User: A phenylalanine juts from the strands of this site, with a methionine close by. The target is the ATP synthase epsilon chain from Alkaliphilus, and the binder is a 66-residue minibinder.

Target: MASKFHLQVIAPDKILLDEEVEKVIVRSTSGDIAILHDHIPMVAPLSIGQMTIINDGNKREAAVASGFVHIDLEKTVIMADAAEWPEEIDVDRAKQAKARAEDRLKNNYEKMDRIRAEIALHKALNRINVVEKKK

Starting binder: MTIEELFKLIREHLKNGSDPFLVQFYEFLERFVKRARENGESQDEETEEIIRELLDELAEAVEKRQ

This is the structural model for those sequences.
């Protein structure tokens, strides 16, 4: 019998998950954080990456954009600018977003525009990787 | 307290000399709620309740440092 904690994963447009889970792994700006029921309280910024949820012997993965995680003894809240299950990702749209970002990087010399294009590319690659890793 | 009243209270306490991380987190929460409301989803109330609980904790932390 594995211990569980309450996990809420929210984005501005939806609540992705609101369940008791055994473990969640998220990408922070300083590396991955593995959260279980006994994790110490903290707040950390999130970077674009994969979120892994382990519950009842099952593993689920989602694409998570930047955000914050708030860890407390009994409840963890992940707040992301975007959060999507593989089934919610339109991979063709993500590939088009990748191509647009690559074109912006190829043809744009302005520093801020390049930074925005790199972020867009990273978001698109993350979404594609989550879908293709799943199957 | 309403979520707006919590934001106002926290903003008043996060002025000069505040921890940059707390300022960053507060500004993230403010933008997050604004974006959630722009979507007009029926889940707005549930999301705001989650955020209200976090704002209550932040408000207590900010007030105790005063």
């Amino acid at each position: 019998m594995a211990s569980k904690f309450h996990l809420q994963v929210i984005a501005p447009d939806k609540i992705l998950l609101d369940e008791e889970v055994e473990k969640v792994i998220v990408r922070s700006t300083s590396g991955d954080i593995a959260i279980l029921h006994d994790h110490i309280p903290m707040v950390a910024p999130l970077s674009i990456g994969q979120m892994t949820i382990i519950n009842d012997g099952n593993k689920r993965e989602a694409a998570v954009a930047s955000g914050f995680v708030h860890i407390d003894l009994e409840k963890t809240v992940i707040m992301a600018d975007a959060a999507e299950w593989p089934e919610e990702i339109d991979v063709d749209r993500a590939k088009q977003a990748k191509a647009r970002a690559e074109d912006r990087l190829k043809n744009n010399y302005e520093k801020m525009d390049r930074i925005r294009a790199e972020i867009a590319l990273h978001k698109a690659l993350n979404r594609i990787n989550v879908v293709e890793k799943k199957k | 307290m309403t979520i707006e009243e919590l934001f106002k209270l926290i903003r008043e306490h996060l002025k000069n000399g505040s921890d940059p991380f707390l300022v960053q987190f507060y500004e993230f929460l403010e933008r997050f709620v604004k974006r959630a409301r722009e979507n007009g989803e029926s889940q707005d109330e549930e999301t705001e309740e989650i955020i209200r609980e976090l704002l209550d904790e932040l408000a207590e932390a900010v007030e105790k440092r005063q």

How do they meet?

Advisor: That phenylalanine is the target's Phe68, part of a hydrophobic face with Ile10, Val43 and Met79. The binder lays its second and third helices across it. All structures and outcomes here are computed predictions for the interface, not measurements.

User: The first trial changes the binder's Ala36 to Asp, in helix 2. What happens?

Advisor: It comes out far behind in the prediction. Alanine rests against the target's Pro12, which aspartate only grazes. A negative charge is probably costly beside that nonpolar ring and the target's Asp13. Ala36 stays.

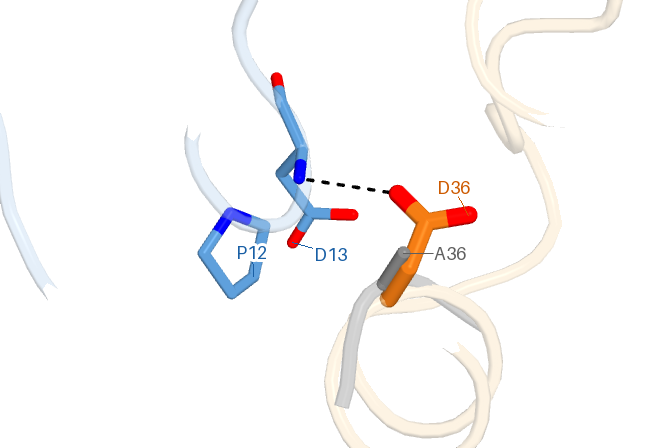
Ala36 to Asp near the target's Pro12 and Asp13, with the old side chain gray, the new one orange and target residues blue. Each close-up shows one of several predicted models, with close polar atoms joined by dashes; the text follows the consensus of the predictions, so the two can differ.

User: What about the binder's Glu53 to Arg, in helix 3?

Advisor: The substitution is predicted to be neutral and is not kept. Glutamate forms a salt bridge with the target's Lys75. Arginine pairs with the target's Asp72 instead but sits near the positive Lys75, so the effects may cancel.

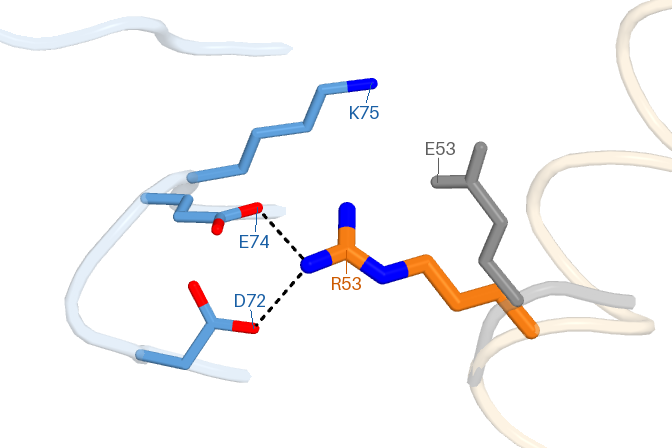
Glu53 to Arg beside the target's Asp72, Glu74 and Lys75.

User: Suppose the binder takes Phe21 to Gly, Phe28 to Val, Leu29 to Met and Arg35 to Met, all in helix 2.

Advisor: That is predicted to be strongly deleterious. The phenylalanines originally cover the target's Phe68 and its neighbors, Leu29 brushes its Met79, and Arg35 pairs with its Asp81. The variant cannot be placed reliably, so its contacts are unknown. Lost aromatic surface is a plausible cause, but no single substitution can be blamed.

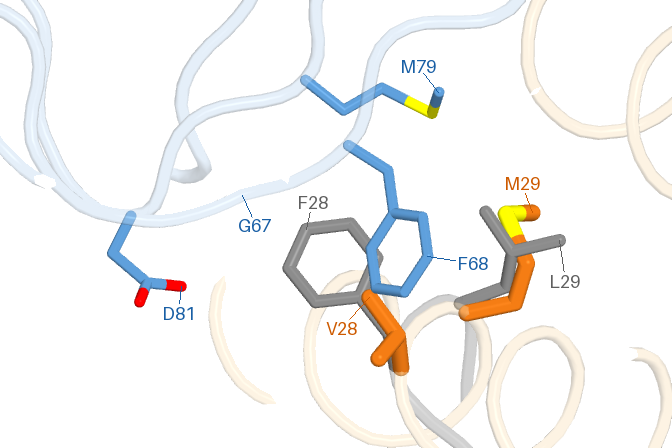
Phe28 to Val and Leu29 to Met, overlaid on the earlier pose, near the target's Phe68 and Met79.

User: And the binder's Ile51 to Pro, in helix 3?

Advisor: It falls behind in the prediction. Isoleucine lies against the target's Ile10 and Met79, whereas proline hardly reaches Ile10. Elsewhere, the binder gains contacts with the target's Ala80 and Asp81 but loses some with Val43, Pro12 and Ile15. Proline lacks the backbone hydrogen-bond donor a helix uses, so distortion may explain these scattered shifts.

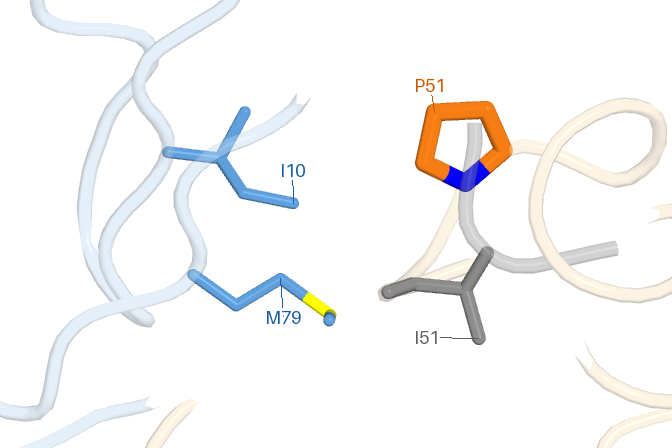
Ile51 to Pro with the target's Ile10 and Met79.

User: How does Glu46 to Lys fare, on the same binder helix?

Advisor: This one comes out ahead in the prediction and becomes the best design so far. Both side chains touch the target's Ile15, but glutamate sits near the negative Asp18, with which lysine forms a salt bridge. Turning repulsion into attraction seems to outweigh a lost hydrogen bond between the binder's Asn39 and the target's Pro12 backbone.

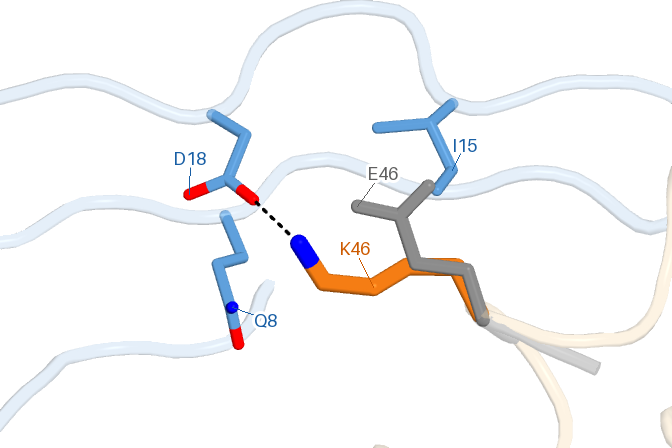
Glu46 to Lys near the target's Gln8, Ile15 and Asp18.

User: With Lys46 in place, what does the binder's Phe25 to Leu do in helix 2?

Advisor: The prediction is about level, so Phe25 stays. Leucine gives up the target's Val43 but still meets Phe68, suggesting that reaching Val43 from here matters little.

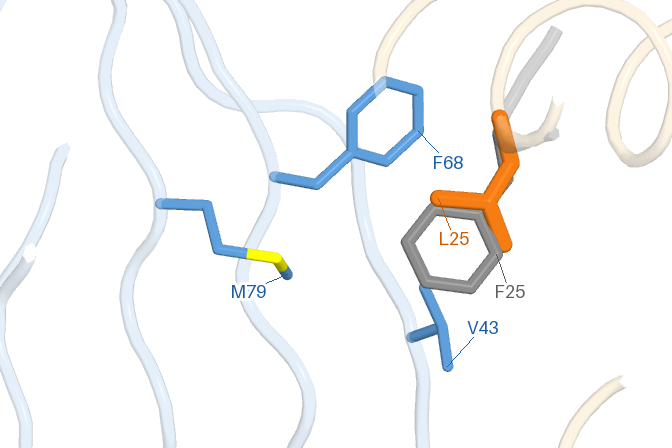
Phe25 to Leu among the target's Val43, Phe68 and Met79.

User: What about the binder's Leu54 to Val, in helix 3?

Advisor: It is predicted to be beneficial, and Val54 joins Lys46 in the best design so far. Valine keeps leucine's contacts with the target's His70 and Met79 and adds Val77. Although smaller, it branches closer to the backbone, which may fit these strands more snugly.

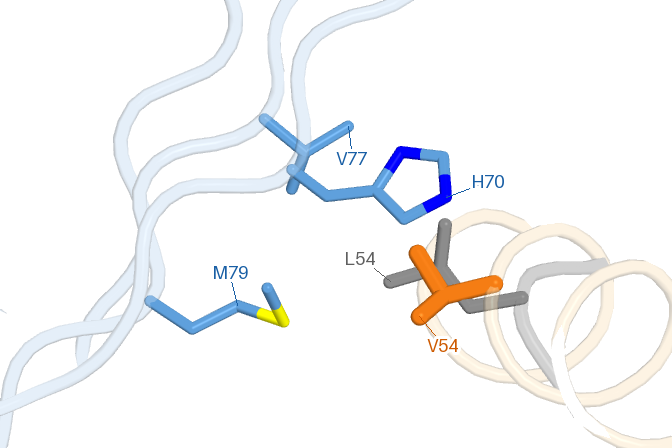
Leu54 to Val with the target's His70, Val77 and Met79.

User: And the binder's Phe28 to Met?

Advisor: That design comes out behind in the prediction. The ring covers the target's Gly67, Phe68 and Met79, while methionine misses Gly67. The binder's Leu29 gains contact with Met79, but its Ile51 leaves both Met79 and the target's Ile10. A flat, rigid ring probably fills the space over a glycine better than a flexible chain does.

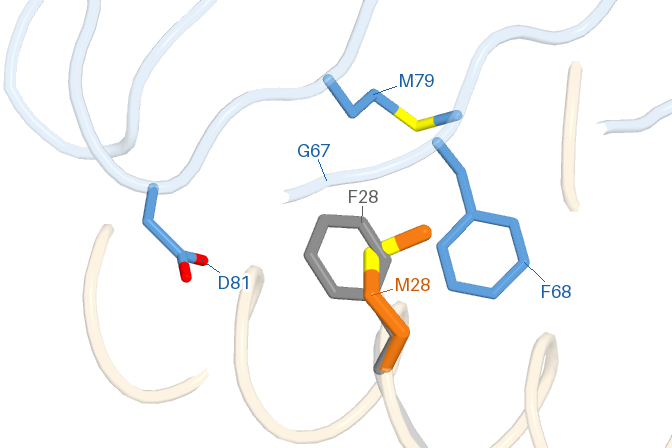
Phe28 to Met near the target's Gly67, Phe68 and Met79.

User: The next trial combines the binder's Phe25 to Glu, Ser42 to Thr, Glu53 to Tyr and Glu57 to His. What is the result?

Advisor: Together they are predicted to be neutral, and none is kept. Glu25 retains the target's Phe68 but loses Val43 and Met79. Tyr53 trades the salt bridge for packing against the target's Lys75 and Val77, and His57 gives up a hydrogen bond to its His70; both now hydrogen-bond to its Asp72. Loop position 42 makes no lasting contact either way. Gains may be offsetting losses.

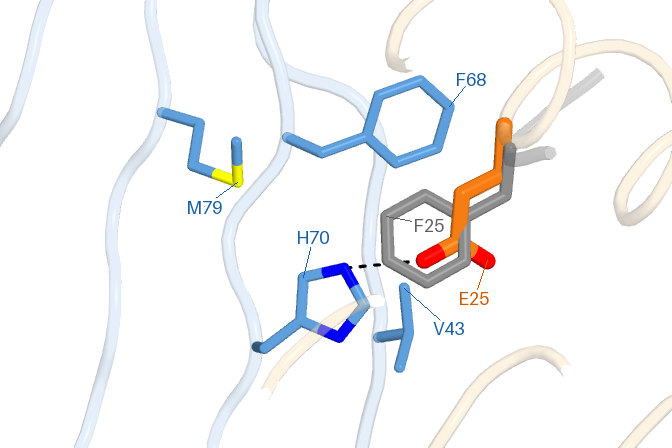
Phe25 to Glu among the target's Val43, Phe68, His70 and Met79.

User: What about the binder's Asn39 to Ala, in helix 2?

Advisor: It makes no clear difference in the prediction, and Asn39 remains. Either residue touches the target's Asp13. The asparagine's hydrogen bond is already absent from the best design so far, so there may be little to lose.

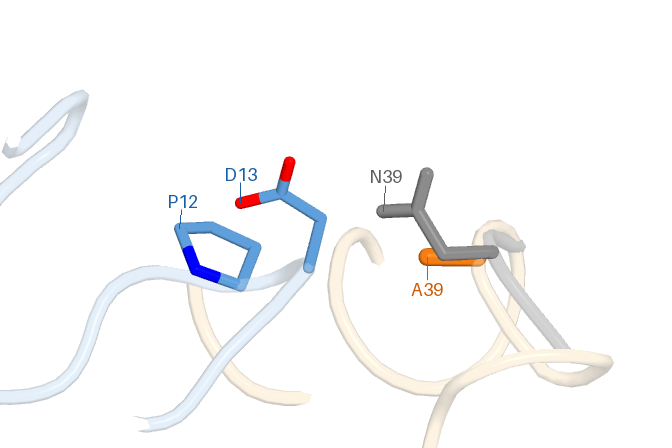
Asn39 to Ala beside the target's Pro12 and Asp13.

User: And Phe32 to Val, on that same binder helix?

Advisor: The prediction puts it far behind. Phenylalanine spans the target's Ile10, Ala11, Pro12 and Met79, while valine reaches only Pro12. Other contacts shift, but apparently nothing replaces a large ring bridging this hydrophobic patch.

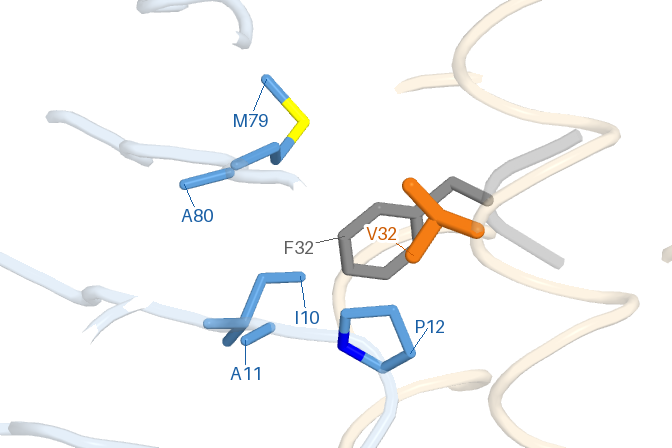
Phe32 to Val with the target's Ile10, Ala11, Pro12 and Met79.

User: What if the binder takes Phe21 to Leu, Leu29 to Tyr, Lys46 to Arg and Glu57 to Gln?

Advisor: The combination is predicted to be strongly deleterious. Leu21 loses the target's Val43, Tyr29 settles against its Met79, Arg46 keeps the bridge to its Asp18, and Gln57 hydrogen-bonds to its His70 and Asp72. These contacts do not explain so large a drop.

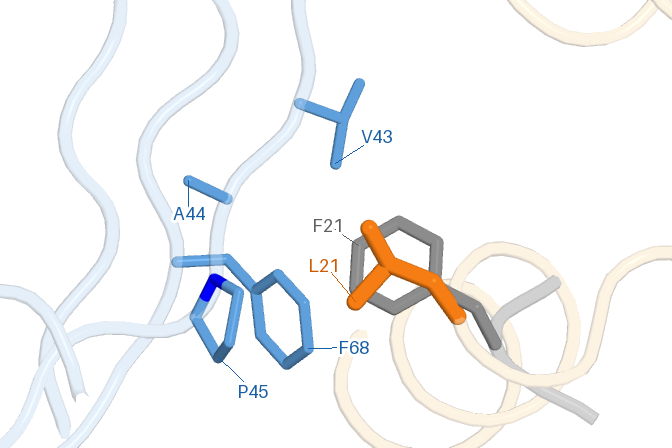
Phe21 to Leu near the target's Val43, Pro45 and Phe68.

User: How about Phe21 to Tyr, Phe32 to Asp, Arg35 to Tyr and Glu53 to Ala in the binder?

Advisor: This trial lands far behind in the prediction. No dependable arrangement of the complex emerges, so only the old contacts can guide us. The substitutions remove the partners of the target's Asp81 and Lys75 and put a charge where Phe32 meets hydrophobic surface. That charge is a likely contributor, though it is not tested alone.

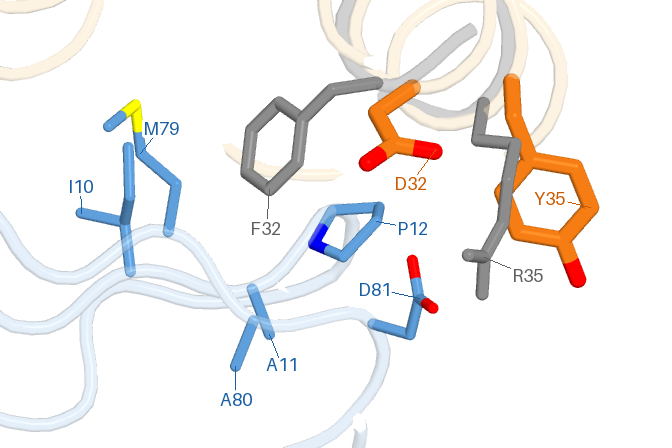
Phe32 to Asp and Arg35 to Tyr, overlaid on the earlier pose, near the target's Ile10, Pro12, Met79 and Asp81.

User: And the binder's Lys8 to Glu, Ala36 to Thr, Thr47 to Ile and Glu57 to Ala?

Advisor: The set is predicted to be beneficial, and all of it enters the best design so far. Thr36 stays against the target's Pro12 and adds a hydrogen bond to its backbone. In helix 3, Ile47 lies along the target's Lys14 and Ile15, where threonine only skims Ile15, and the binder's Gln43 gains packing and a backbone hydrogen bond there. Ala57 sacrifices a hydrogen bond to the target's His70 but removes a negative charge near Asp72. Position 8, in helix 1, makes no consistent contact. A closer fit from Pro12 to Ile15 may be responsible, but the credit cannot be divided.

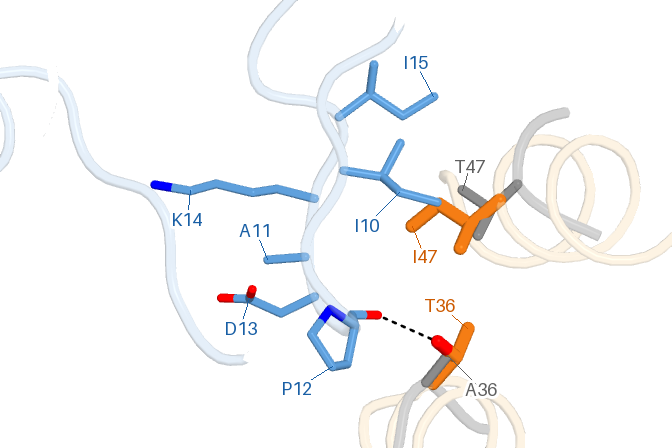
Thr47 to Ile and Ala36 to Thr along the target's Ile10 through Ile15.

User: What does the binder's Phe21 to Leu do on its own?

Advisor: It is predicted to be neutral, and Phe21 stays. Leucine loses the target's Val43 but keeps Pro45 and Phe68. This suggests that it does not by itself explain the drop in the earlier combination, although the surrounding design now differs.

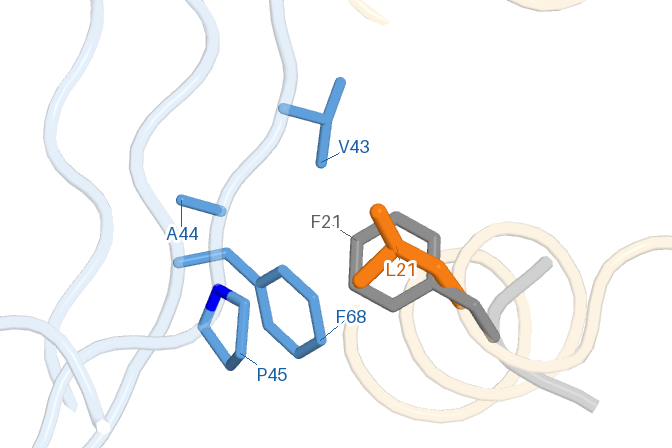
Phe21 to Leu with the target's Val43, Ala44, Pro45 and Phe68.

User: What about Gln24 to Tyr, Phe25 to Tyr, Arg35 to Phe and Lys46 to His in the binder?

Advisor: They come out far behind in the prediction, with the binder sitting differently. Position 24 leaves the target's Phe68 for Ser66, Ile119 and Asp81, while Tyr25 holds only Phe68. Phe35 touches the target's Pro12 and Asp13 without bridging to Asp81, and His46 loses hold of Ile15 and Asp18. The missing salt bridges may matter, but the shifted pose obscures individual effects.

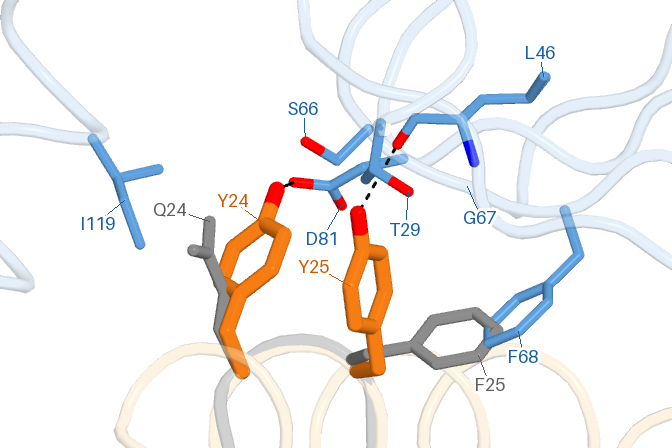
Phe25 to Tyr and Gln24 to Tyr, with the old binder overlaid on the new pose, near the target's Ser66, Phe68, Asp81 and Ile119.

User: And Glu41 to Thr, in the binder's loop before helix 3?

Advisor: The prediction barely moves, so Glu41 remains. Threonine rests on the target's Asp13, which glutamate scarcely reaches, but this peripheral contact seems to add little.

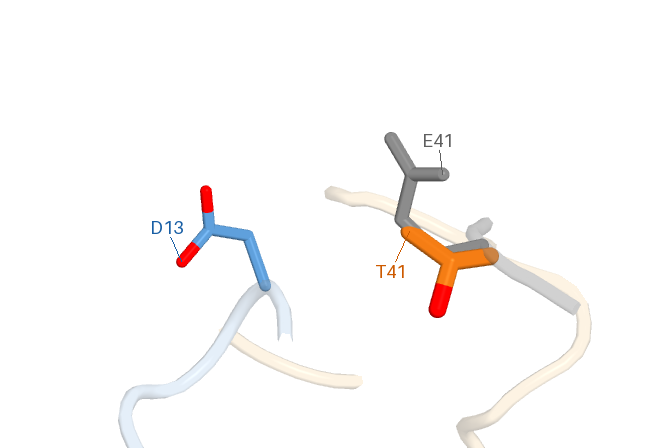
Glu41 to Thr beside the target's Asp13.

User: How does the binder fare with Phe25 to Tyr, Thr36 to Met, Gln43 to Ile and Ile51 to Val?

Advisor: It comes out about even in the prediction, and the set is not kept. Tyr25 preserves the ring's contacts and adds a hydrogen bond to the target's His70. Met36 still touches the target's Pro12 but loses the hydrogen bond, Ile43 lets go of its Ile15, and Val51 leaves its Met79 and only brushes Ile10. These changes may balance out.

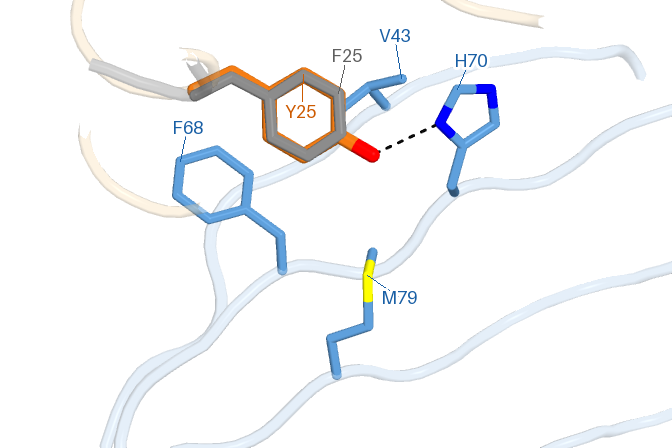
Phe25 to Tyr among the target's Val43, Phe68, His70 and Met79.

User: Which design is best overall?

Advisor: The binder carrying Lys8 to Glu, Ala36 to Thr, Glu46 to Lys, Thr47 to Ile, Leu54 to Val and Glu57 to Ala. It comes out far ahead of the start in the prediction, with a confidently modelled interface.

Final binder: MTIEELFELIREHLKNGSDPFLVQFYEFLERFVKRTRENGESQDEKIEEIIREVLDALAEAVEKRQ

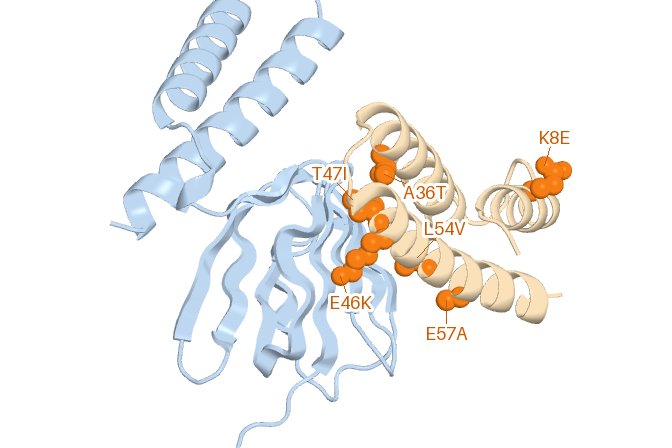
The final complex, with the target pale blue, the binder pale orange and side chains that differ from the start as orange spheres.

User: What does this target want from a binder?

Advisor: The predictions favor aromatic rings at binder positions 28 and especially 32, covering the target's Gly67, Phe68, Met79 and Ile10 through Pro12. Binder positions 21 and 25 extend that cover and each tolerates leucine. On helix 3, Ile50, Ile51 and a compact Val54 complete the hydrophobic face.

Around the rim, the predictions favor lysine at binder position 46, opposite the target's Asp18. The binder's Thr36, Ile47 and Ala57 are supported only as part of a group. Its Arg35 pairs with the target's Asp81 and looks worth keeping, though it is never changed alone, while positions 39, 41 and 53 appear more forgiving. The predictions argue against shrinking the rings at 28 and 32, placing an acidic side chain at 36 or 46, and putting proline into the helix at 51.